# Substitutions in a nanobody designed against a bacterial pyrophosphokinase

The target is 2-amino-4-hydroxy-6-hydroxymethyldihydropteridine pyrophosphokinase from Prevotellaceae.

Target sequence: MKSKRVKIVIALGSNVDQEAHIQKAKKWLEATFEDMTFGTSLWTEPIGLSSDKFLNTLGVGYTNVNMERTLLAIKNIERKCGRRVAGSRKGIIAVDIDLLLFDSERLHETDWNRGYVKNLLQQLGVSID

Starting nanobody, numbered sequentially along the chain: EVQLVESGGGVVQPGRSLRLSCAASGFKFSRFPMHWVRQAPGKGLEWIGNIASSGSTNYNPSLKSLVTISRDDSTNTLYLQMNSLRAEDTAIYYCARILIWIDSESFFDYWGKGTLVTVSS

All structures and binding outcomes here are computed predictions, not measurements.

## CDR1 and CDR2 along the target helix

Trial 1. Is P33Y beneficial, detrimental or neutral?

Prediction: Strongly detrimental. The binder's P33, in CDR1, rests against target A31, and with tyrosine the binder cannot be placed reliably. A large aromatic ring probably needs more room than this helix surface offers. The starting design stays.

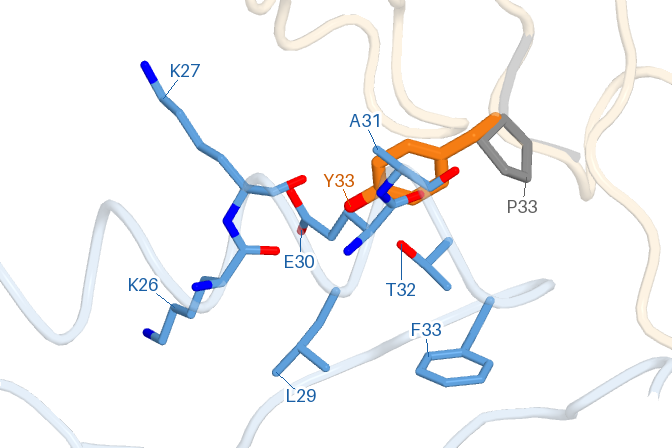
P33Y overlaid on the earlier pose near target E30, A31 and T32, with the old side chain gray, the new one orange and target residues blue. Here and below, any dashes link polar atoms that lie close in one sampled model; some don't hold up in repeat predictions, and the text doesn't count them.

Trial 2. Does T57S show enhanced affinity over the starting design?

Prediction: No, greatly diminished. T57 in CDR2 only grazes target K27, yet serine leaves the binding pose uncertain. So slight a contact does not explain the loss, though threonine's branched side chain may help hold the local backbone in shape.

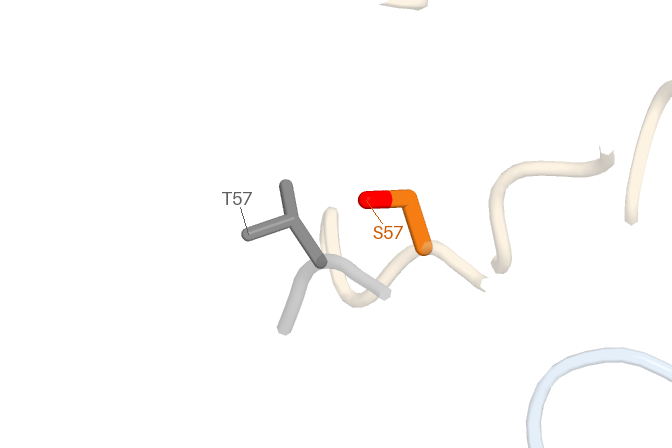
T57S, with no target residue close enough to draw.

Trial 3. What does K28T do to target engagement?

Prediction: Probably stronger engagement. Neither lysine nor threonine at this CDR1 position keeps a lasting contact with the target. The substitution removes a long, positively charged side chain, but the contacts do not explain the gain. K28T is carried forward.

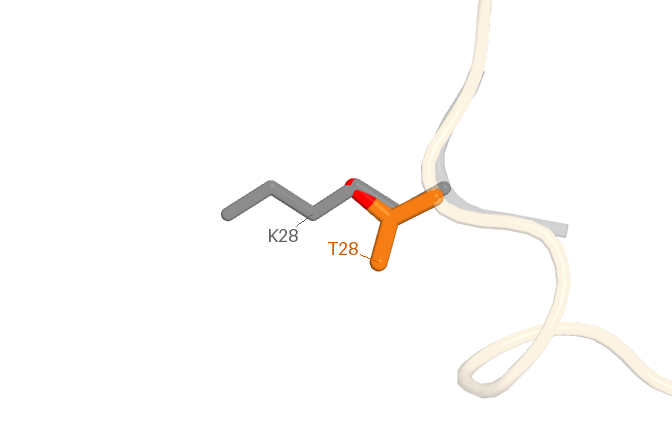
K28T, with no target residue in drawing range.

## Aromatic residues and their neighbors around target W28 and A31

Trial 4. What is the expected binding outcome of H35Y+W101F?

Prediction: Probably improved binding. In CDR1, Y35 keeps histidine's hydrogen bond to the backbone of target A31, although both this position and binder N50 stop packing against that alanine. In CDR3, the smaller F101 ring meets target W28, T32 and K80, just as tryptophan does. Both substitutions preserve a ring and much of its job, and either could account for the gain. Both are carried forward.

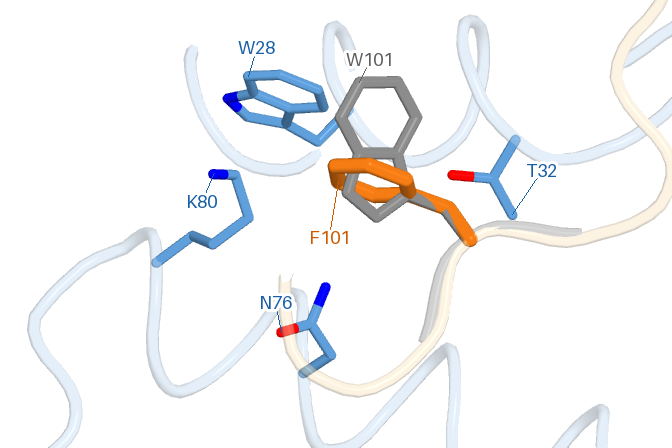
W101F beside target W28, T32, N76 and K80.

Trial 5. Does F32Y+P33M leave affinity intact?

Prediction: No, affinity drops sharply. In the best design so far, binder F32 lies against target E34, and P33 against target A31 and F33. Adding a hydroxyl to one and replacing the other with a long, flexible chain leaves no dependable pose. Losing proline is a plausible cause, given P33Y, but the effects cannot be separated.

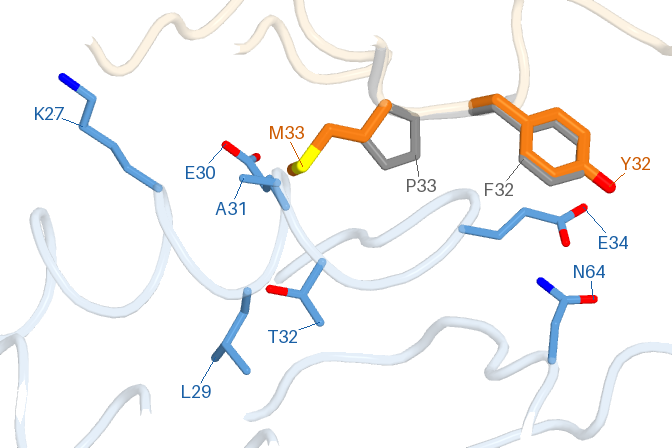
F32Y+P33M overlaid on the earlier pose near target A31, T32 and E34.

Trial 6. Is Y35M+N58G beneficial, detrimental or neutral?

Prediction: Strongly detrimental. Methionine cannot replace the hydrogen bond from Y35 to target A31, and glycine removes the CDR2 side chain that leans on target K27 and W28. Either loss might explain why no clear binding mode emerges.

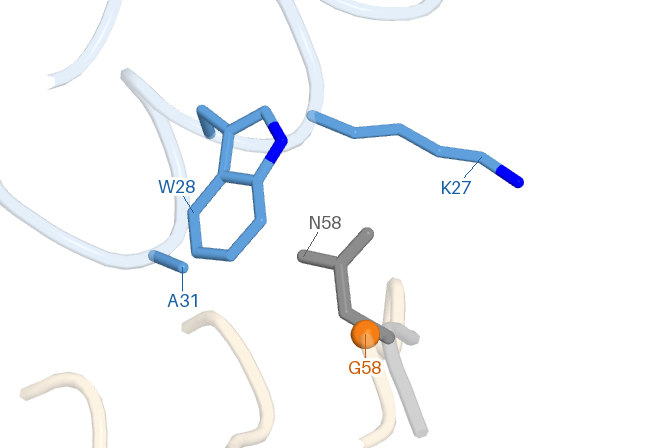
N58G beside target K27, W28 and A31.

Trial 7. Does P33I+S54A show enhanced affinity over the best design so far?

Prediction: No, greatly diminished. Isoleucine puts a branched side chain where proline fits against target A31 and F33. Alanine removes the CDR2 hydroxyl that hydrogen-bonds to target E30. The complex becomes uncertain, and neither substitution can be singled out.

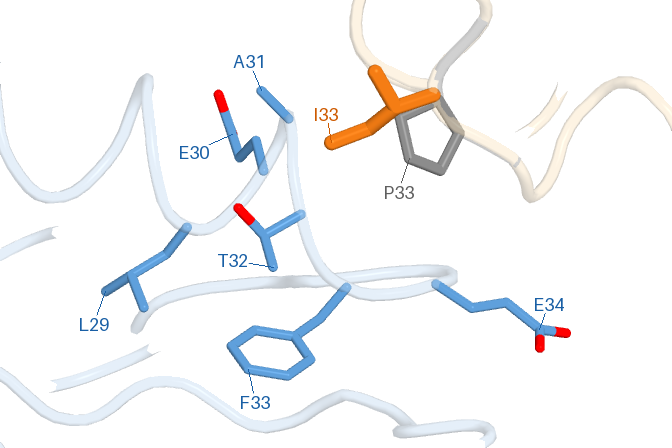
P33I overlaid on the earlier pose near target E30, A31 and F33.

## CDR3 and the target surface from N64 to K80

Trial 8. What does F101P+S104D do to target engagement?

Prediction: Probably much weaker engagement. Proline takes away the aromatic ring touching target W28, T32 and K80 and restricts the CDR3 backbone. Aspartate adds a charge where S104 has no consistent partner. Without a trustworthy pose for the variant, their shares of the loss remain unclear.

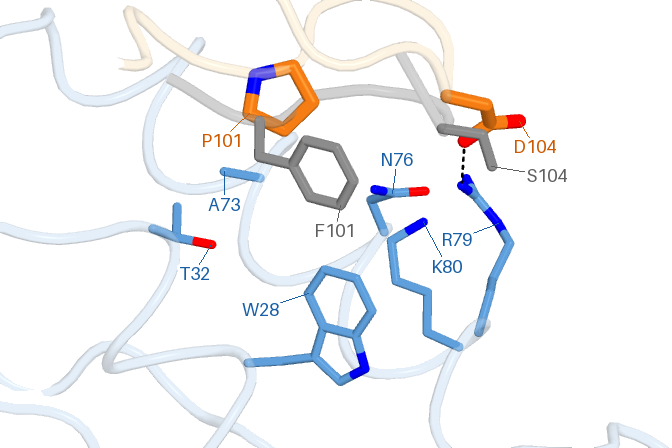
F101P+S104D near target W28, T32, N76, R79 and K80.

Trial 9. What is the expected binding outcome of S106P?

Prediction: Probably improved binding. Neither residue at this CDR3 position holds a contact with the target. Elsewhere, binder F101 loses its packing against target K80, and I102 against target L72 and A73, so the contacts do not explain the gain. Proline may stiffen the loop in a useful shape. S106P is carried forward.

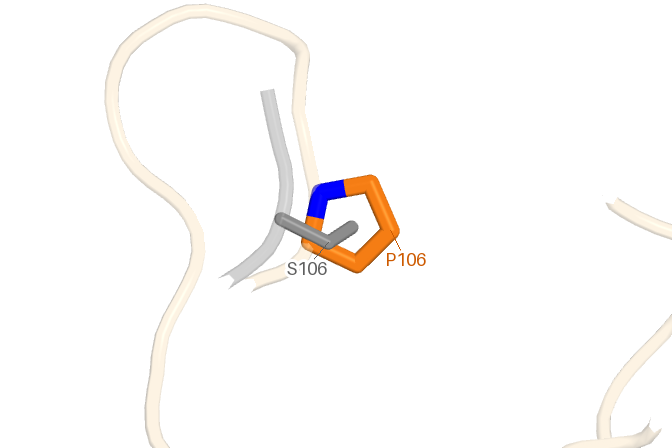
S106P, with no target residue near enough to show.

Trial 10. Does L99V leave affinity intact?

Prediction: No, affinity drops sharply. L99 in CDR3 nestles against target N64 and V65, whereas the shorter valine only brushes target T32 and V65. Binder F101 also loses its packing against T32. A new salt bridge from D103 to target R79 does not compensate, suggesting that leucine's reach matters.

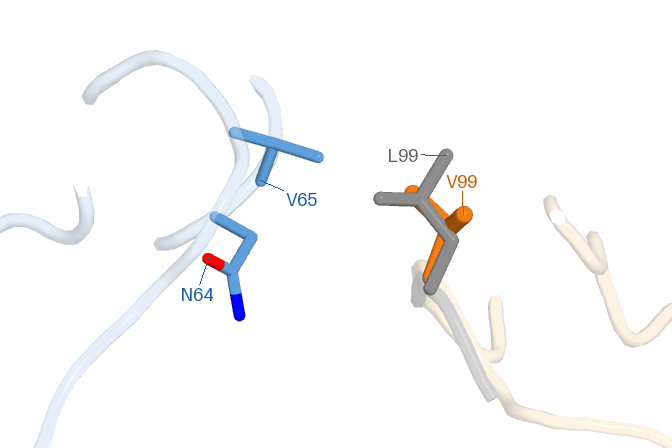
L99V beside target N64 and V65.

Trial 11. Is D103L beneficial, detrimental or neutral?

Prediction: Detrimental. The backbone of D103 in CDR3 hydrogen-bonds to target N76, which leucine hardly reaches. Binder S104 picks up a backbone bond to N76, and I102 meets target A73. Swapping a charged side chain for a greasy one seems to shift the loop into a less favorable arrangement.

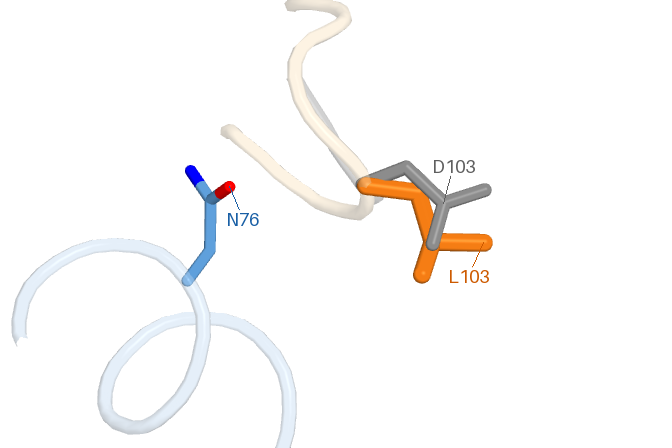
D103L beside target N76.

## The contacts along target K27 to D35

Trial 12. Does P33L show enhanced affinity over the best design so far?

Prediction: No, greatly diminished. With leucine replacing the proline against target A31 and F33, no convincing complex appears. Hydrophobic character alone seems insufficient: proline's compactness, its constraint on the CDR1 backbone, or both probably matter.

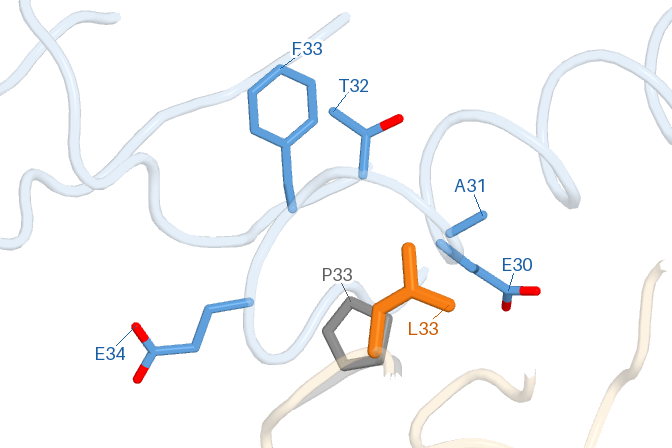
P33L overlaid on the earlier pose near target A31, T32 and F33.

Trial 13. What does S56H do to target engagement?

Prediction: Probably much weaker engagement. S56 in CDR2 only skims target K27 and E30, while histidine presses against K27 and hydrogen-bonds to E30. Binder I100 and I102 also gain packing against target T32 and A73, respectively. However, binder T57 loses its backbone hydrogen bond to K27, and F101 its packing against T32. The larger side chain may displace better interactions than it creates.

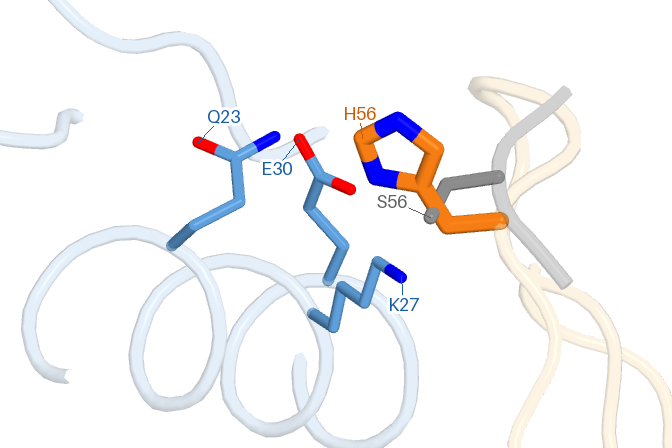
S56H beside target Q23, K27 and E30.

Trial 14. What is the expected binding outcome of S54T?

Prediction: Probably greatly diminished binding. Threonine keeps serine's hydrogen bond to target E30 and adds packing against it. In CDR3, I102 gains target A73 while F101 loses target T32. The extra methyl group may nudge the binder out of position, although these modest changes do not readily explain so large a drop.

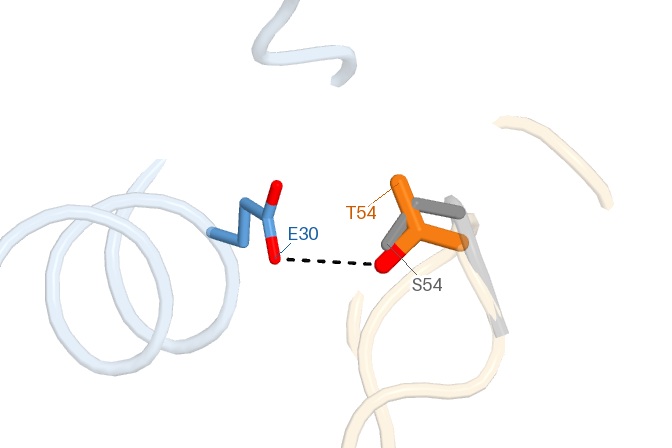
S54T beside target E30.

Trial 15. Does R31H+F32E leave affinity intact?

Prediction: No, affinity drops sharply. R31 in CDR1 lies against target E34 and D35, with a backbone-to-backbone hydrogen bond to D35, but also sits near the like charge of target R5. Histidine might ease that repulsion, yet glutamate replaces the F32 ring with a negative charge beside target E34. No reliable pose results, and either substitution could be responsible.

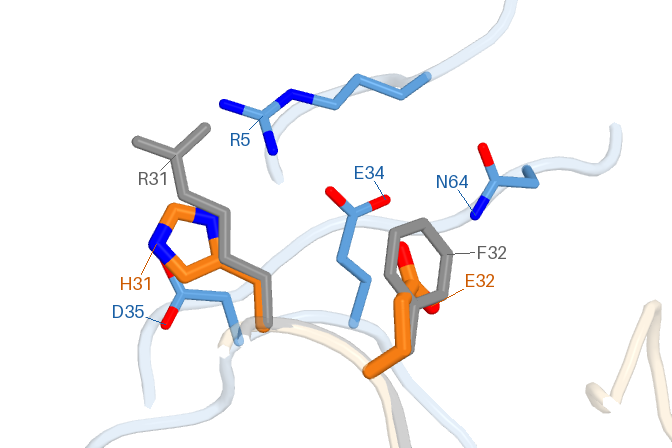
R31H+F32E overlaid on the earlier pose near target R5, E34 and D35.

Trial 16. Is P33Q+N50S beneficial, detrimental or neutral?

Prediction: Strongly detrimental. Glutamine brings a long polar chain to proline's spot against target A31 and F33, while serine shortens a CDR2 residue that lightly touches target W28 and A31. The binder's placement becomes uncertain, as with the other P33 replacements, though N50S may contribute.

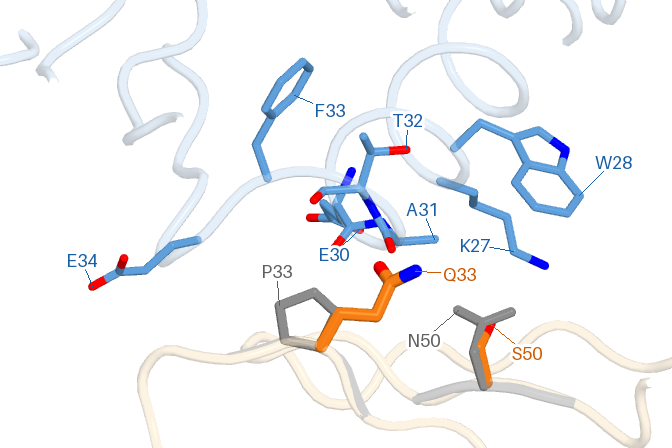
P33Q+N50S overlaid on the earlier pose near target W28, A31 and F33.

Trial 17. Does F101G show enhanced affinity over the best design so far?

Prediction: No, diminished. The CDR3 ring against target W28 and T32 is gone, and glycine makes only glancing contact with target T32, A73 and N76. Binder I102 now meets target R69 and L72, and the S104 backbone hydrogen-bonds to N76, which may cushion the loss.

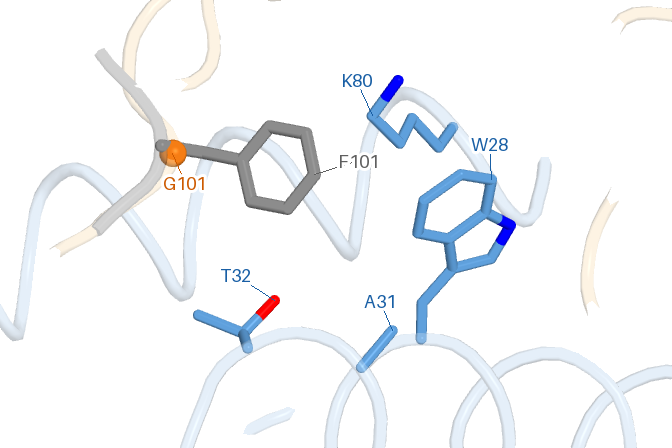
F101G beside target W28, A31, T32 and K80.

## What this target wants from a binder

The best design overall is K28T+H35Y+W101F+S106P. It is predicted to bind far better than the starting design, with a confidently modelled interface.

Final sequence: EVQLVESGGGVVQPGRSLRLSCAASGFTFSRFPMYWVRQAPGKGLEWIGNIASSGSTNYNPSLKSLVTISRDDSTNTLYLQMNSLRAEDTAIYYCARILIFIDSEPFFDYWGKGTLVTVSS

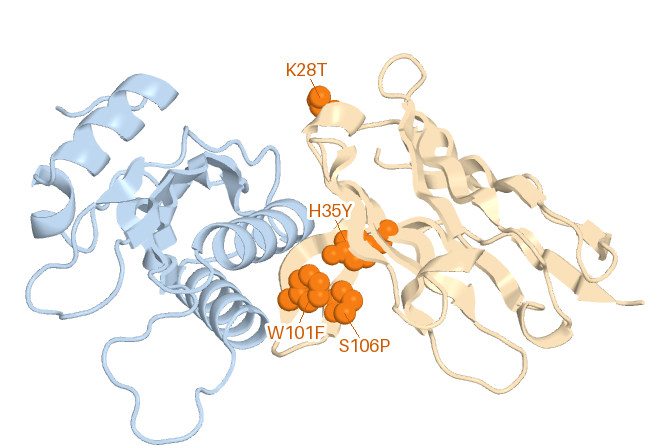
The final complex, with the target pale blue, the binder pale orange and side chains that differ from the start as orange spheres.

In CDR1, the predictions favor compact P33 against target A31 and F33, since every variant replacing it fares far worse. Around it, R31 and F32 cover target E34, the R31 backbone pairs with target D35, and Y35 hydrogen-bonds to the backbone of target A31.

In CDR2, they favor small polar residues: S54 bonding to target E30, serine at 56, T57 with its backbone bond to target K27, and N58 against target K27 and W28. Even one methyl group added at 54 or removed at 57 is costly.

In CDR3, they favor hydrophobic packing, with L99 reaching target N64 and V65, I100 against target F33, V65 and A73, and an aromatic ring at 101 against target W28 and T32. Aspartate is preferred to leucine at 103, where the backbone bonds to target N76. Binder T28 and P106 help without lasting target contacts.

The predictions argue against adding bulk at binder positions 33, 54 and 56, or trimming 99 and 101. They also caution against judging a substitution by the contacts it adds, because the rest of the interface can shift in response.